# Designing a minibinder for a bacterial iron-sulfur cluster assembly protein

The target was a bacterial iron-sulfur cluster assembly protein.

Target sequence: MVDRESLNEIEKQVFDRVITVRDPEFGQTIGSRGLIDEVRVEGDTAYVTYHLTVPFCPDVFALYIGGEIRKKALEVPGIEKAVVRVSGHIHAEALNQKLQEGGG

Starting binder sequence: NNYYFSPEEIAESIVEYYRYRADYMAYEEGKSKDEVKRILRRRMKRISSFLSSQGYEKAKELLREKMRRLYREIDAR

Co-folded model of the target and the binder:
């Protein structure tokens, strides 16, 4: 779980945006479930790592959440790119490949 | 960001996830068939709304059909 107070100003802005994404199965925000594991900004690129409530969550839900995180991160002024990774999922490698390819 | 999924892929992945969840609730948590089905129906309301919000109307239709089969399987166990 991310310690918001350890984040710099632009990282706080990214964090505050990405935690508003809602889980499609339960409707709760991913922030309220503690699903964001890392937020880091280097230059104009945000790096966000998240996990899901269970490691076998359907891929469509997992990728939806990752895509929404990307959209929210890109709303922050100064962020031009977002690298989003899922951790702990049984299909993590394949999902992360799709997350890198599917920013269109 | 839009990641392509066919309607069949969406519906099948969701029903298989809930097949696992249903078996777990019945055999590991000892829930009755009726309680398992009530929980699944509640989840399906939210998931149907989600699929509609994403424009996945065909997937929603397929999921409804697949879930009806899952409910019959639960009753038969």
């Amino acid at each position: 779980m991310v310690d918001r107070e350890s984040l710099n100003e632009i990282e706080k802005q990214v964090f505050d945006r990405v935690i508003t994404v809602r889980d499609p199965e339960f409707g709760q925000t991913i922030g309220s479930r503690g699903l964001i594991d890392e937020v880091r900004v280097e230059g104009d690129t945000a790096y966000v790592t998240y996990h899901l409530t269970v490691p076998f969550c359907p891929d469509v839900f997992a990728l939806y959440i990752g895509g929404e995180i990307r959209k929210k991160a890109l709303e922050v002024p100064g962020i031009e790119k977002a690298v989003v990774r899922v951790s702990g999922h049984i299909h993590a490698e394949a999902l992360n490949q799709k997350l890198q390819e599917g920013g269109g | 960001n839009n990641y392509y999924f066919s309607p069949e892929e969406i519906a099948e992945s969701i029903v298989e996830y809930y097949r696992y969840r249903a078996d777990y609730m019945a055999y590991e948590e000892g829930k009755s068939k009726d309680e398992v089905k009530r929980i699944l129906r509640r989840r399906m309301k939210r998931i149907s709304s989600f699929l509609s919000s994403q424009g996945y109307e065909k997937a929603k239709e397929l999921l409804r059909e697949k879930m009806r089969r899952l409910y019959r399987e639960i009753d038969a166990r």

All structures and binding outcomes described here were computed, not measured.

## Step 1: Q54L

The replacement Q54L, in the binder's second helix, was predicted to be tolerated, with no real gain or loss. Q54 had rested against the target's Y64, and leucine did the same. An aromatic ring can accommodate either a hydrocarbon side chain or the methylene groups of glutamine, so the amide was probably contributing little. The starting design remained the baseline, the best design so far against which each step was compared.

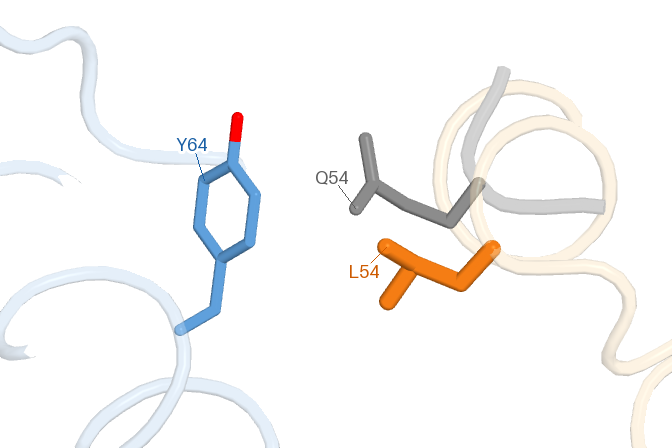
Q54L beside the target's Y64, with the old side chain in gray, the new one in orange and the target's residues in blue. These views use one predicted model apiece and draw its polar contacts as dashes; only those that persist from model to model count as bonds in the text.

## Step 2: R46Q

With R46Q, also in the second helix, computed binding stayed about level. The arginine had lain along the target loop formed by P24, E25, F26 and G27, whereas glutamine only grazed E25 and F26. Giving up that much contact at no apparent cost suggested that the long, charged side chain offered little net benefit. The baseline kept R46.

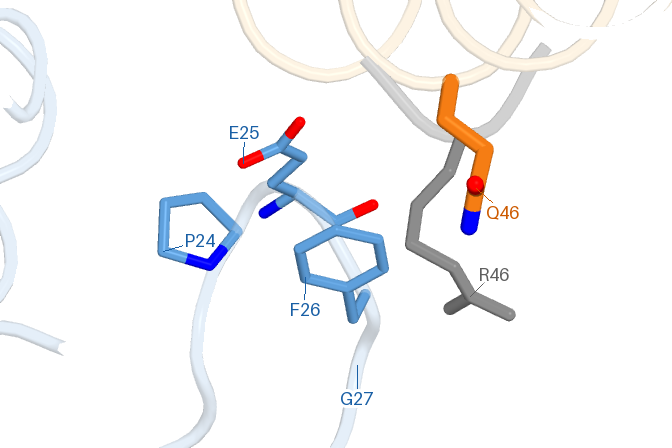
R46Q with the target's P24, E25, F26 and G27.

## Step 3: Y17H, Y18K and F50K

Together, Y17H and Y18K in the first helix and F50K in the second made the design far less likely to bind, by the model. In the baseline, both tyrosines had hydrogen-bonded to the target's E25 and packed against it, and Y17 also lay against the target's F56 and P58. The binder's F50 had sat among the target's P24, F61 and Y64.

The variant could not be placed on the target with confidence, so its contacts were unknown. Losing both tyrosine hydroxyls could have hurt, as could putting a charged lysine on a hydrophobic patch, but this step could not separate those effects. None of the replacements was kept.

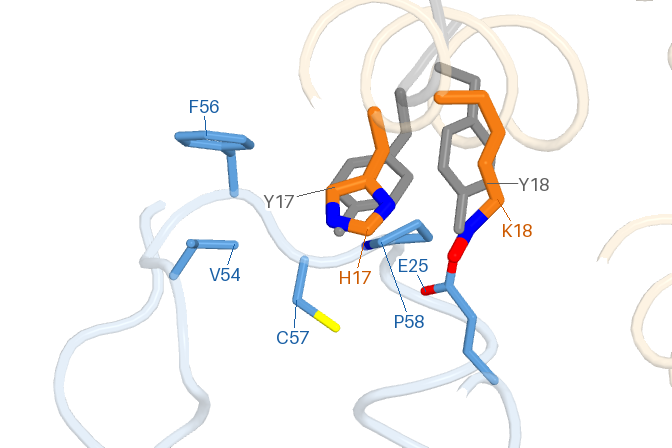
Y17H and Y18K with the target's E25, V54, F56, C57 and P58.

## Step 4: F50G

On its own, F50G was predicted to destabilize the complex severely. Glycine removed the ring that had covered the target's P24, F61 and Y64, and no reliable bound arrangement emerged. The likely cost was an unfilled hydrophobic site, perhaps made worse by glycine's tendency to loosen a helix. This also suggested that losing F50 could have been enough to account for step 3. The phenylalanine stayed.

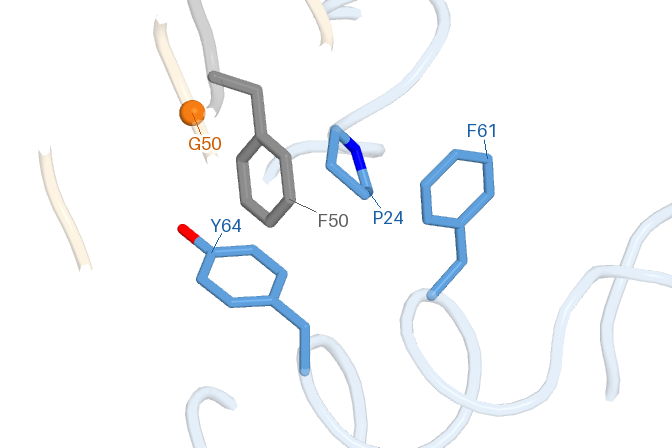
F50G with the target's P24, F61 and Y64.

## Step 5: R46N

Computed binding went up with R46N. In place of arginine's broad contact with the target loop from P24 to G27, asparagine made a hydrogen bond to the backbone of the target's E25.

Glutamine carries the same amide and had brought no gain in step 2, so removing the positive charge did not explain the result by itself. More plausibly, asparagine, shorter by a methylene, held its amide at the right distance from the backbone. The design with N46 became the baseline.

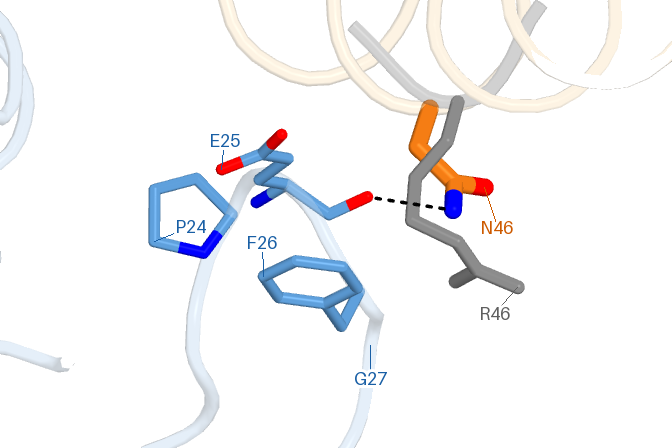
R46N with the target's P24, E25, F26 and G27.

## Step 6: I10L, I14S and Y17W

A variant combining I10L, I14S and Y17W, all in the first helix, scored far below the baseline. I10 had only brushed the target's V60, but I14 had packed against the target's P58 and F61. Y17 had hydrogen-bonded to the target's E25 while also contacting F56 and P58.

The model found no convincing placement for this variant. Serine would offer little to a hydrophobic surface, and tryptophan is bulkier than tyrosine and lacks its hydroxyl. Either could have caused trouble, and a contribution from I10L could not be excluded. All three were discarded.

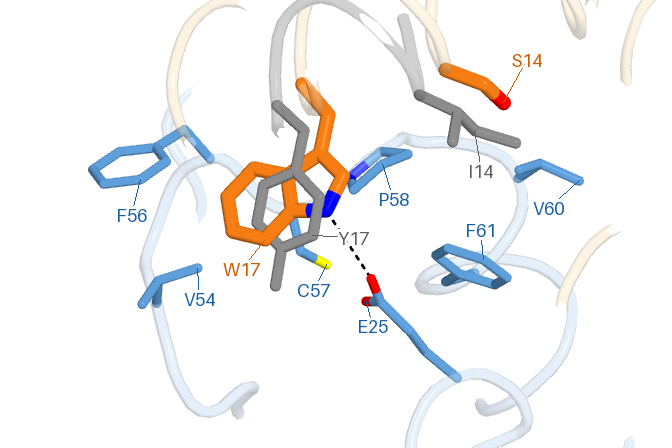
Y17W and I14S with the target's E25, V54, F56, C57, P58, V60 and F61.

## Step 7: I47M

The second-helix replacement I47M was predicted to be highly damaging. Isoleucine had packed against both E25 and F61 of the target, while methionine retained only F61.

The disturbance reached the binder's first helix. I14 lost contact with the target's F61, Y18 no longer packed against E25, and R21 lost its salt bridge to E25. A new contact between the binder's Y17 and the target's V54 did not compensate. The longer, unbranched methionine apparently fitted poorly in a spot that helped seat the neighboring side chains, and I47 was retained.

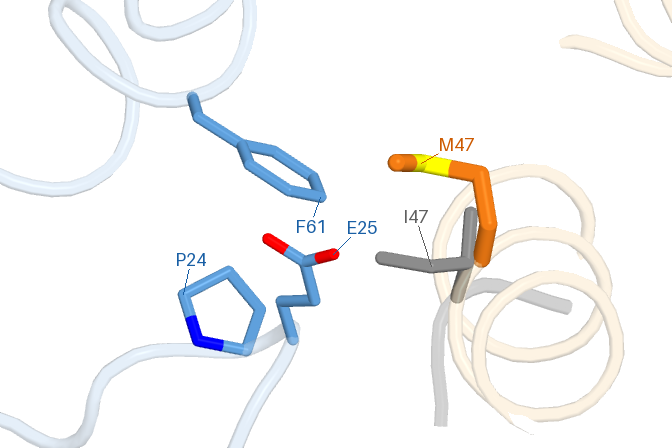
I47M with the target's P24, E25 and F61.

## Step 8: F50W

F50W was predicted to stabilize the complex. In this baseline, phenylalanine contacted the target's P24, V60, F61 and Y64, and tryptophan touched the same residues. Elsewhere, the binder's Y17 gained contact with the target's V54, and R21 with the target's F56.

Since position 50 had no new partners, the gain may have come from the larger indole covering the same hydrophobic patch more fully. That reading agreed with the heavy predicted loss when glycine left the patch bare. W50 was carried forward into the new baseline.

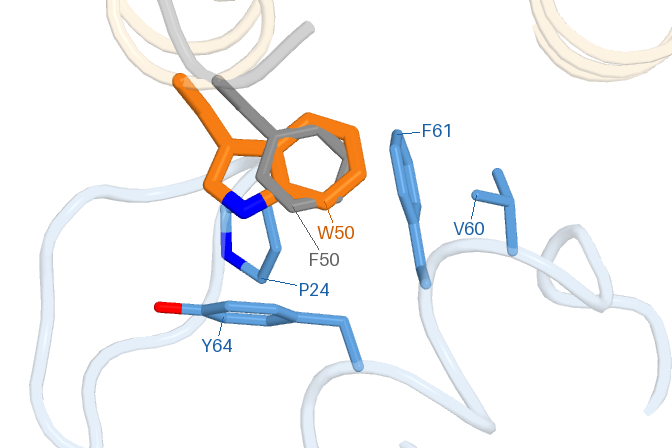
F50W with the target's P24, V60, F61 and Y64.

## Step 9: N1Q, Y20V and I47T

Making N1Q, Y20V and I47T together left computed binding essentially unchanged. At the binder's N-terminus, N1 had hydrogen-bonded to the backbone of the target's G102, while glutamine made no lasting contact. In the first helix, valine preserved Y20's packing against the target's F56.

T47 kept isoleucine's contact with the target's F61, lost the one with E25, and hydrogen-bonded to the backbone of the target's P24. The binder's R43 gained a salt bridge to E25 and N46 gained contact with the target's F26, while Y18 lost its hydrogen bond to E25.

Threonine is compact and beta-branched like isoleucine, which might explain why it was accommodated where methionine was not. Gains and losses among the replacements could also have cancelled. The baseline did not change.

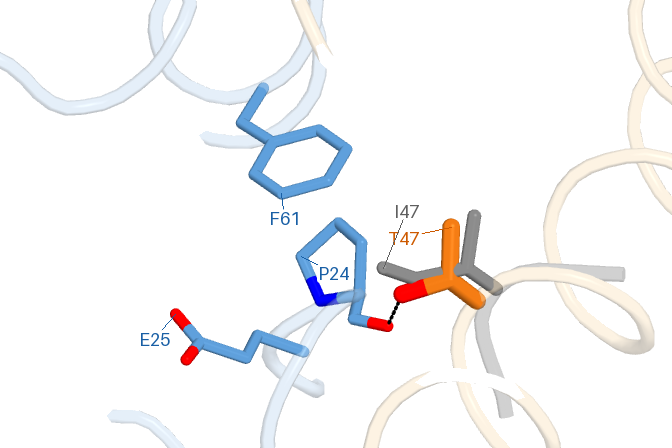
I47T with the target's P24, E25 and F61.

## Step 10: N1W, R43L and W50I

The combination of N1W, R43L and W50I sent computed binding sharply down. It replaced the terminal residue that had bonded to the target's G102, the second-helix arginine that had lain against the target's E25 and F26, and the tryptophan covering the target's P24, V60, F61 and Y64.

No trustworthy complex was obtained. Given steps 4 and 8, W50I was a reasonable suspect, because isoleucine is hydrophobic but lacks a broad, flat ring. The other replacements may have contributed too, and none was adopted.

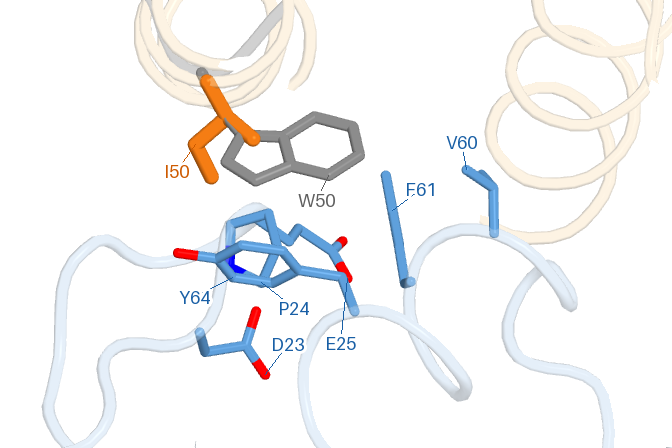
W50I, with the variant laid onto the earlier design's pose, beside the target's D23, P24, E25, V60, F61 and Y64.

## Step 11: Y24M, Q54M and Y56W

Introduced together, Y24M, Q54M and Y56W were predicted to be advantageous. In the binder's first helix, Y24 had made no stable contact, whereas methionine reached the target's F56. The binder's M54 lay against the target's Y64, as glutamine had. In the loop after the second helix, the binder's Y56 had only skimmed the target's V60, and tryptophan packed against it.

Flexible methionines suit aromatic faces, and an indole offers more nonpolar surface than a phenol, so broader hydrophobic coverage was a plausible cause. No replacement was tested alone, however, and none could be given the credit. All three entered the baseline.

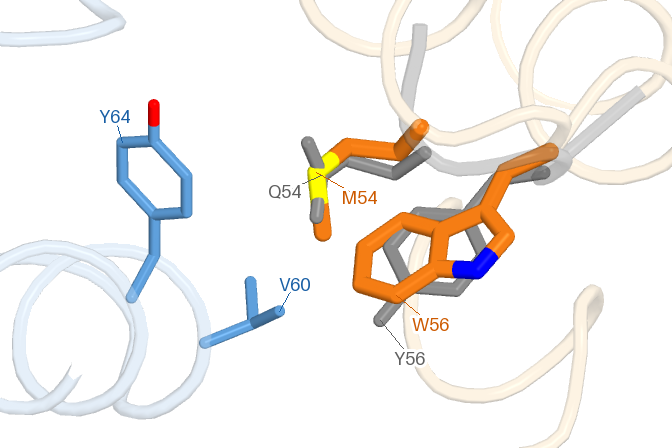
Q54M and Y56W with the target's V60 and Y64.

## Step 12: W50F

Reverting to phenylalanine with W50F made the design less likely to bind, by the model. The smaller ring still met the target's P24, F61 and Y64, but it lost tryptophan's contact with V60. This repeated the preference seen in step 8 in a different background and supported the inference that the patch favored a larger aromatic surface. W50 stayed.

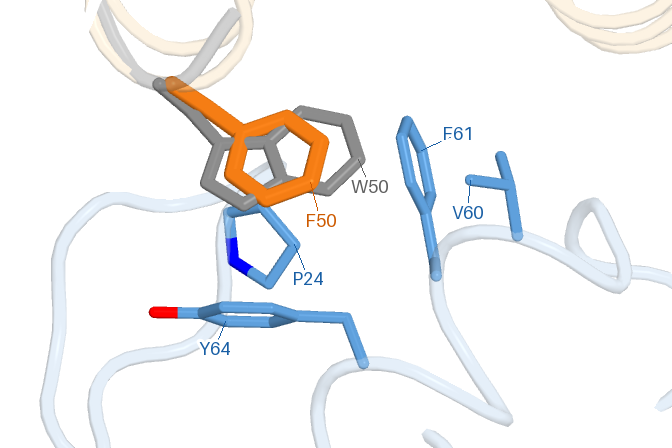
W50F with the target's P24, V60, F61 and Y64.

## Step 13: I47Y

I47Y was predicted to destabilize the complex greatly. Tyrosine kept isoleucine's contact with the target's E25 but not with F61, and the binder's I14 and W50 both lost F61 as well.

The bulky ring probably crowded the site and displaced the side chains that had gathered around the target's F61. As with methionine, a longer residue at position 47 cost contacts well beyond its own. The baseline retained isoleucine.

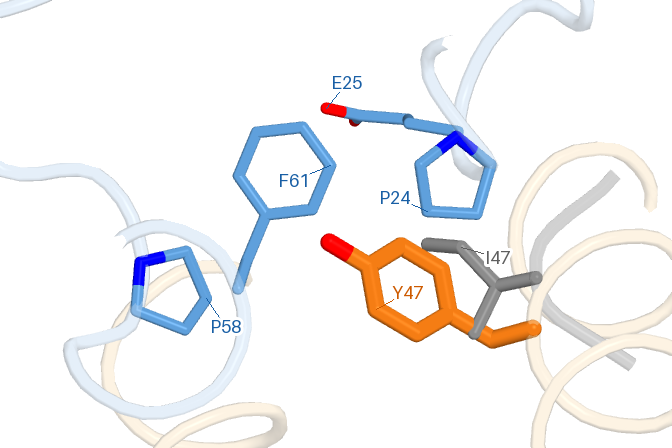
I47Y with the target's P24, E25, P58 and F61.

## Step 14: Y18F

The first-helix variant Y18F scored about level with the baseline. Removing the hydroxyl eliminated a hydrogen bond to the target's E25, although the ring still packed against that residue. Meanwhile, the binder's R43 formed a salt bridge with E25 and N46 packed against it. The glutamate seemed to have enough alternative partners to make this hydroxyl dispensable. With no gain predicted, Y18 was kept.

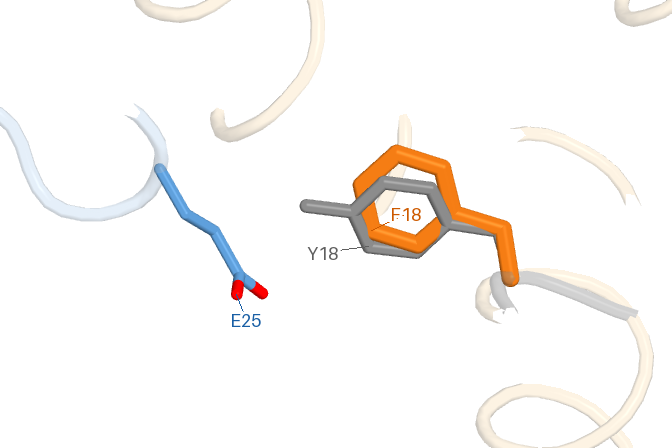
Y18F with the target's E25.

## Step 15: Y3V

In the binder's N-terminal loop, Y3V was predicted to be tolerated, without improving on the baseline. Tyrosine had lain against the target's L63, K98, L99 and G102, while valine held no steady contact. The binder's Y4 picked up the target's K98, and I10 packed against the target's V60. Those shifts may have offset the loss, or this end of the binder may simply have contributed little. Y3 remained in place.

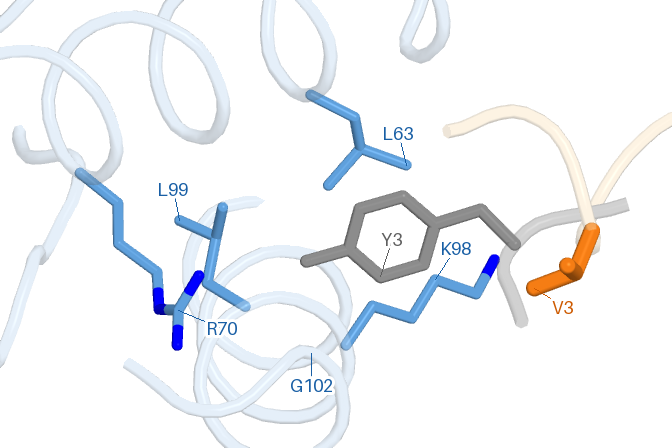
Y3V with the target's L63, R70, K98, L99 and G102.

## Step 16: R43V

R43V, in the second helix, was predicted to be damaging. Valine still contacted the target's E25 and F26, as arginine had. However, the binder's Y17 lost both its hydrogen bond and its packing with E25, and Y3 lost contact with the target's L99.

A long, positively charged side chain may have helped hold the acidic E25 where Y17 could reach it. Valine also suits helices less well than arginine. The replacement was not kept.

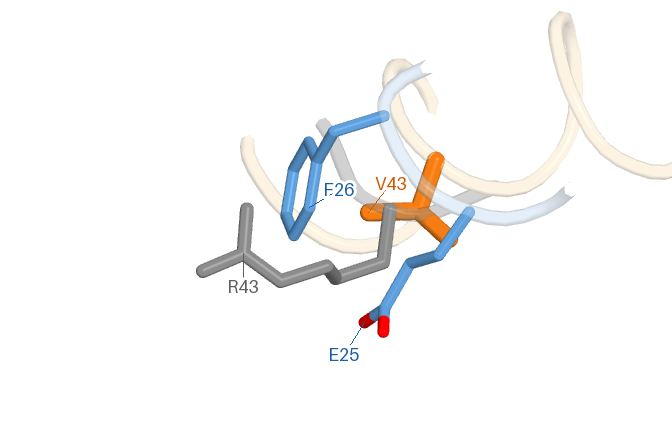
R43V with the target's E25 and F26.

## The best design

The best design was the baseline established in step 11, carrying Y24M, R46N, F50W, Q54M and Y56W. It was far more likely to bind than the starting design, by the model, and its interface was predicted with confidence.

Final binder sequence: NNYYFSPEEIAESIVEYYRYRADMMAYEEGKSKDEVKRILRRRMKNISSWLSSMGWEKAKELLREKMRRLYREIDAR

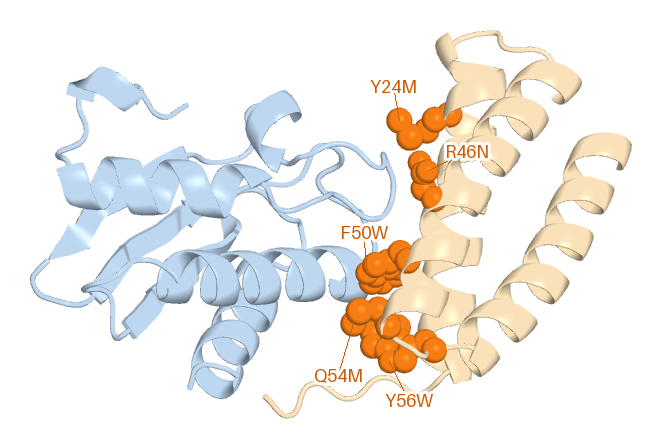
The whole final complex, with the target in pale blue, the binder in pale orange and the side chains that differ from the start as orange spheres.

## What this target wants from a binder

On the target's hydrophobic patch of P24, V60, F61 and Y64, the predictions favored a large aromatic side chain at binder position 50, with tryptophan ahead of phenylalanine. Beside it, position 47 appeared to need a compact, branched residue against the target's F61, which the binder's I14 also covered. Isoleucine served at 47, and threonine was tolerated in one combination.

Around the target's E25, the predictions favored polar partners: asparagine at binder position 46 for the backbone and arginine at 43 alongside the glutamate. The binder's Y17 and R21 supplied a hydrogen bond and a salt bridge to E25, though neither was tested alone. At the edges, the binder's M24, M54 and W56 were favored as a set, covering the target's F56, Y64 and V60, respectively. The binder's Y3 and the hydroxyl of Y18 each looked expendable.

The predictions argued against glycine at binder position 50, longer or bulkier residues such as methionine and tyrosine at 47, and valine at 43. Lysine or isoleucine at 50, leucine at 43, serine at 14, lysine at 18, and histidine or tryptophan at 17 also warranted caution, although they appeared only in combinations with poor predicted binding.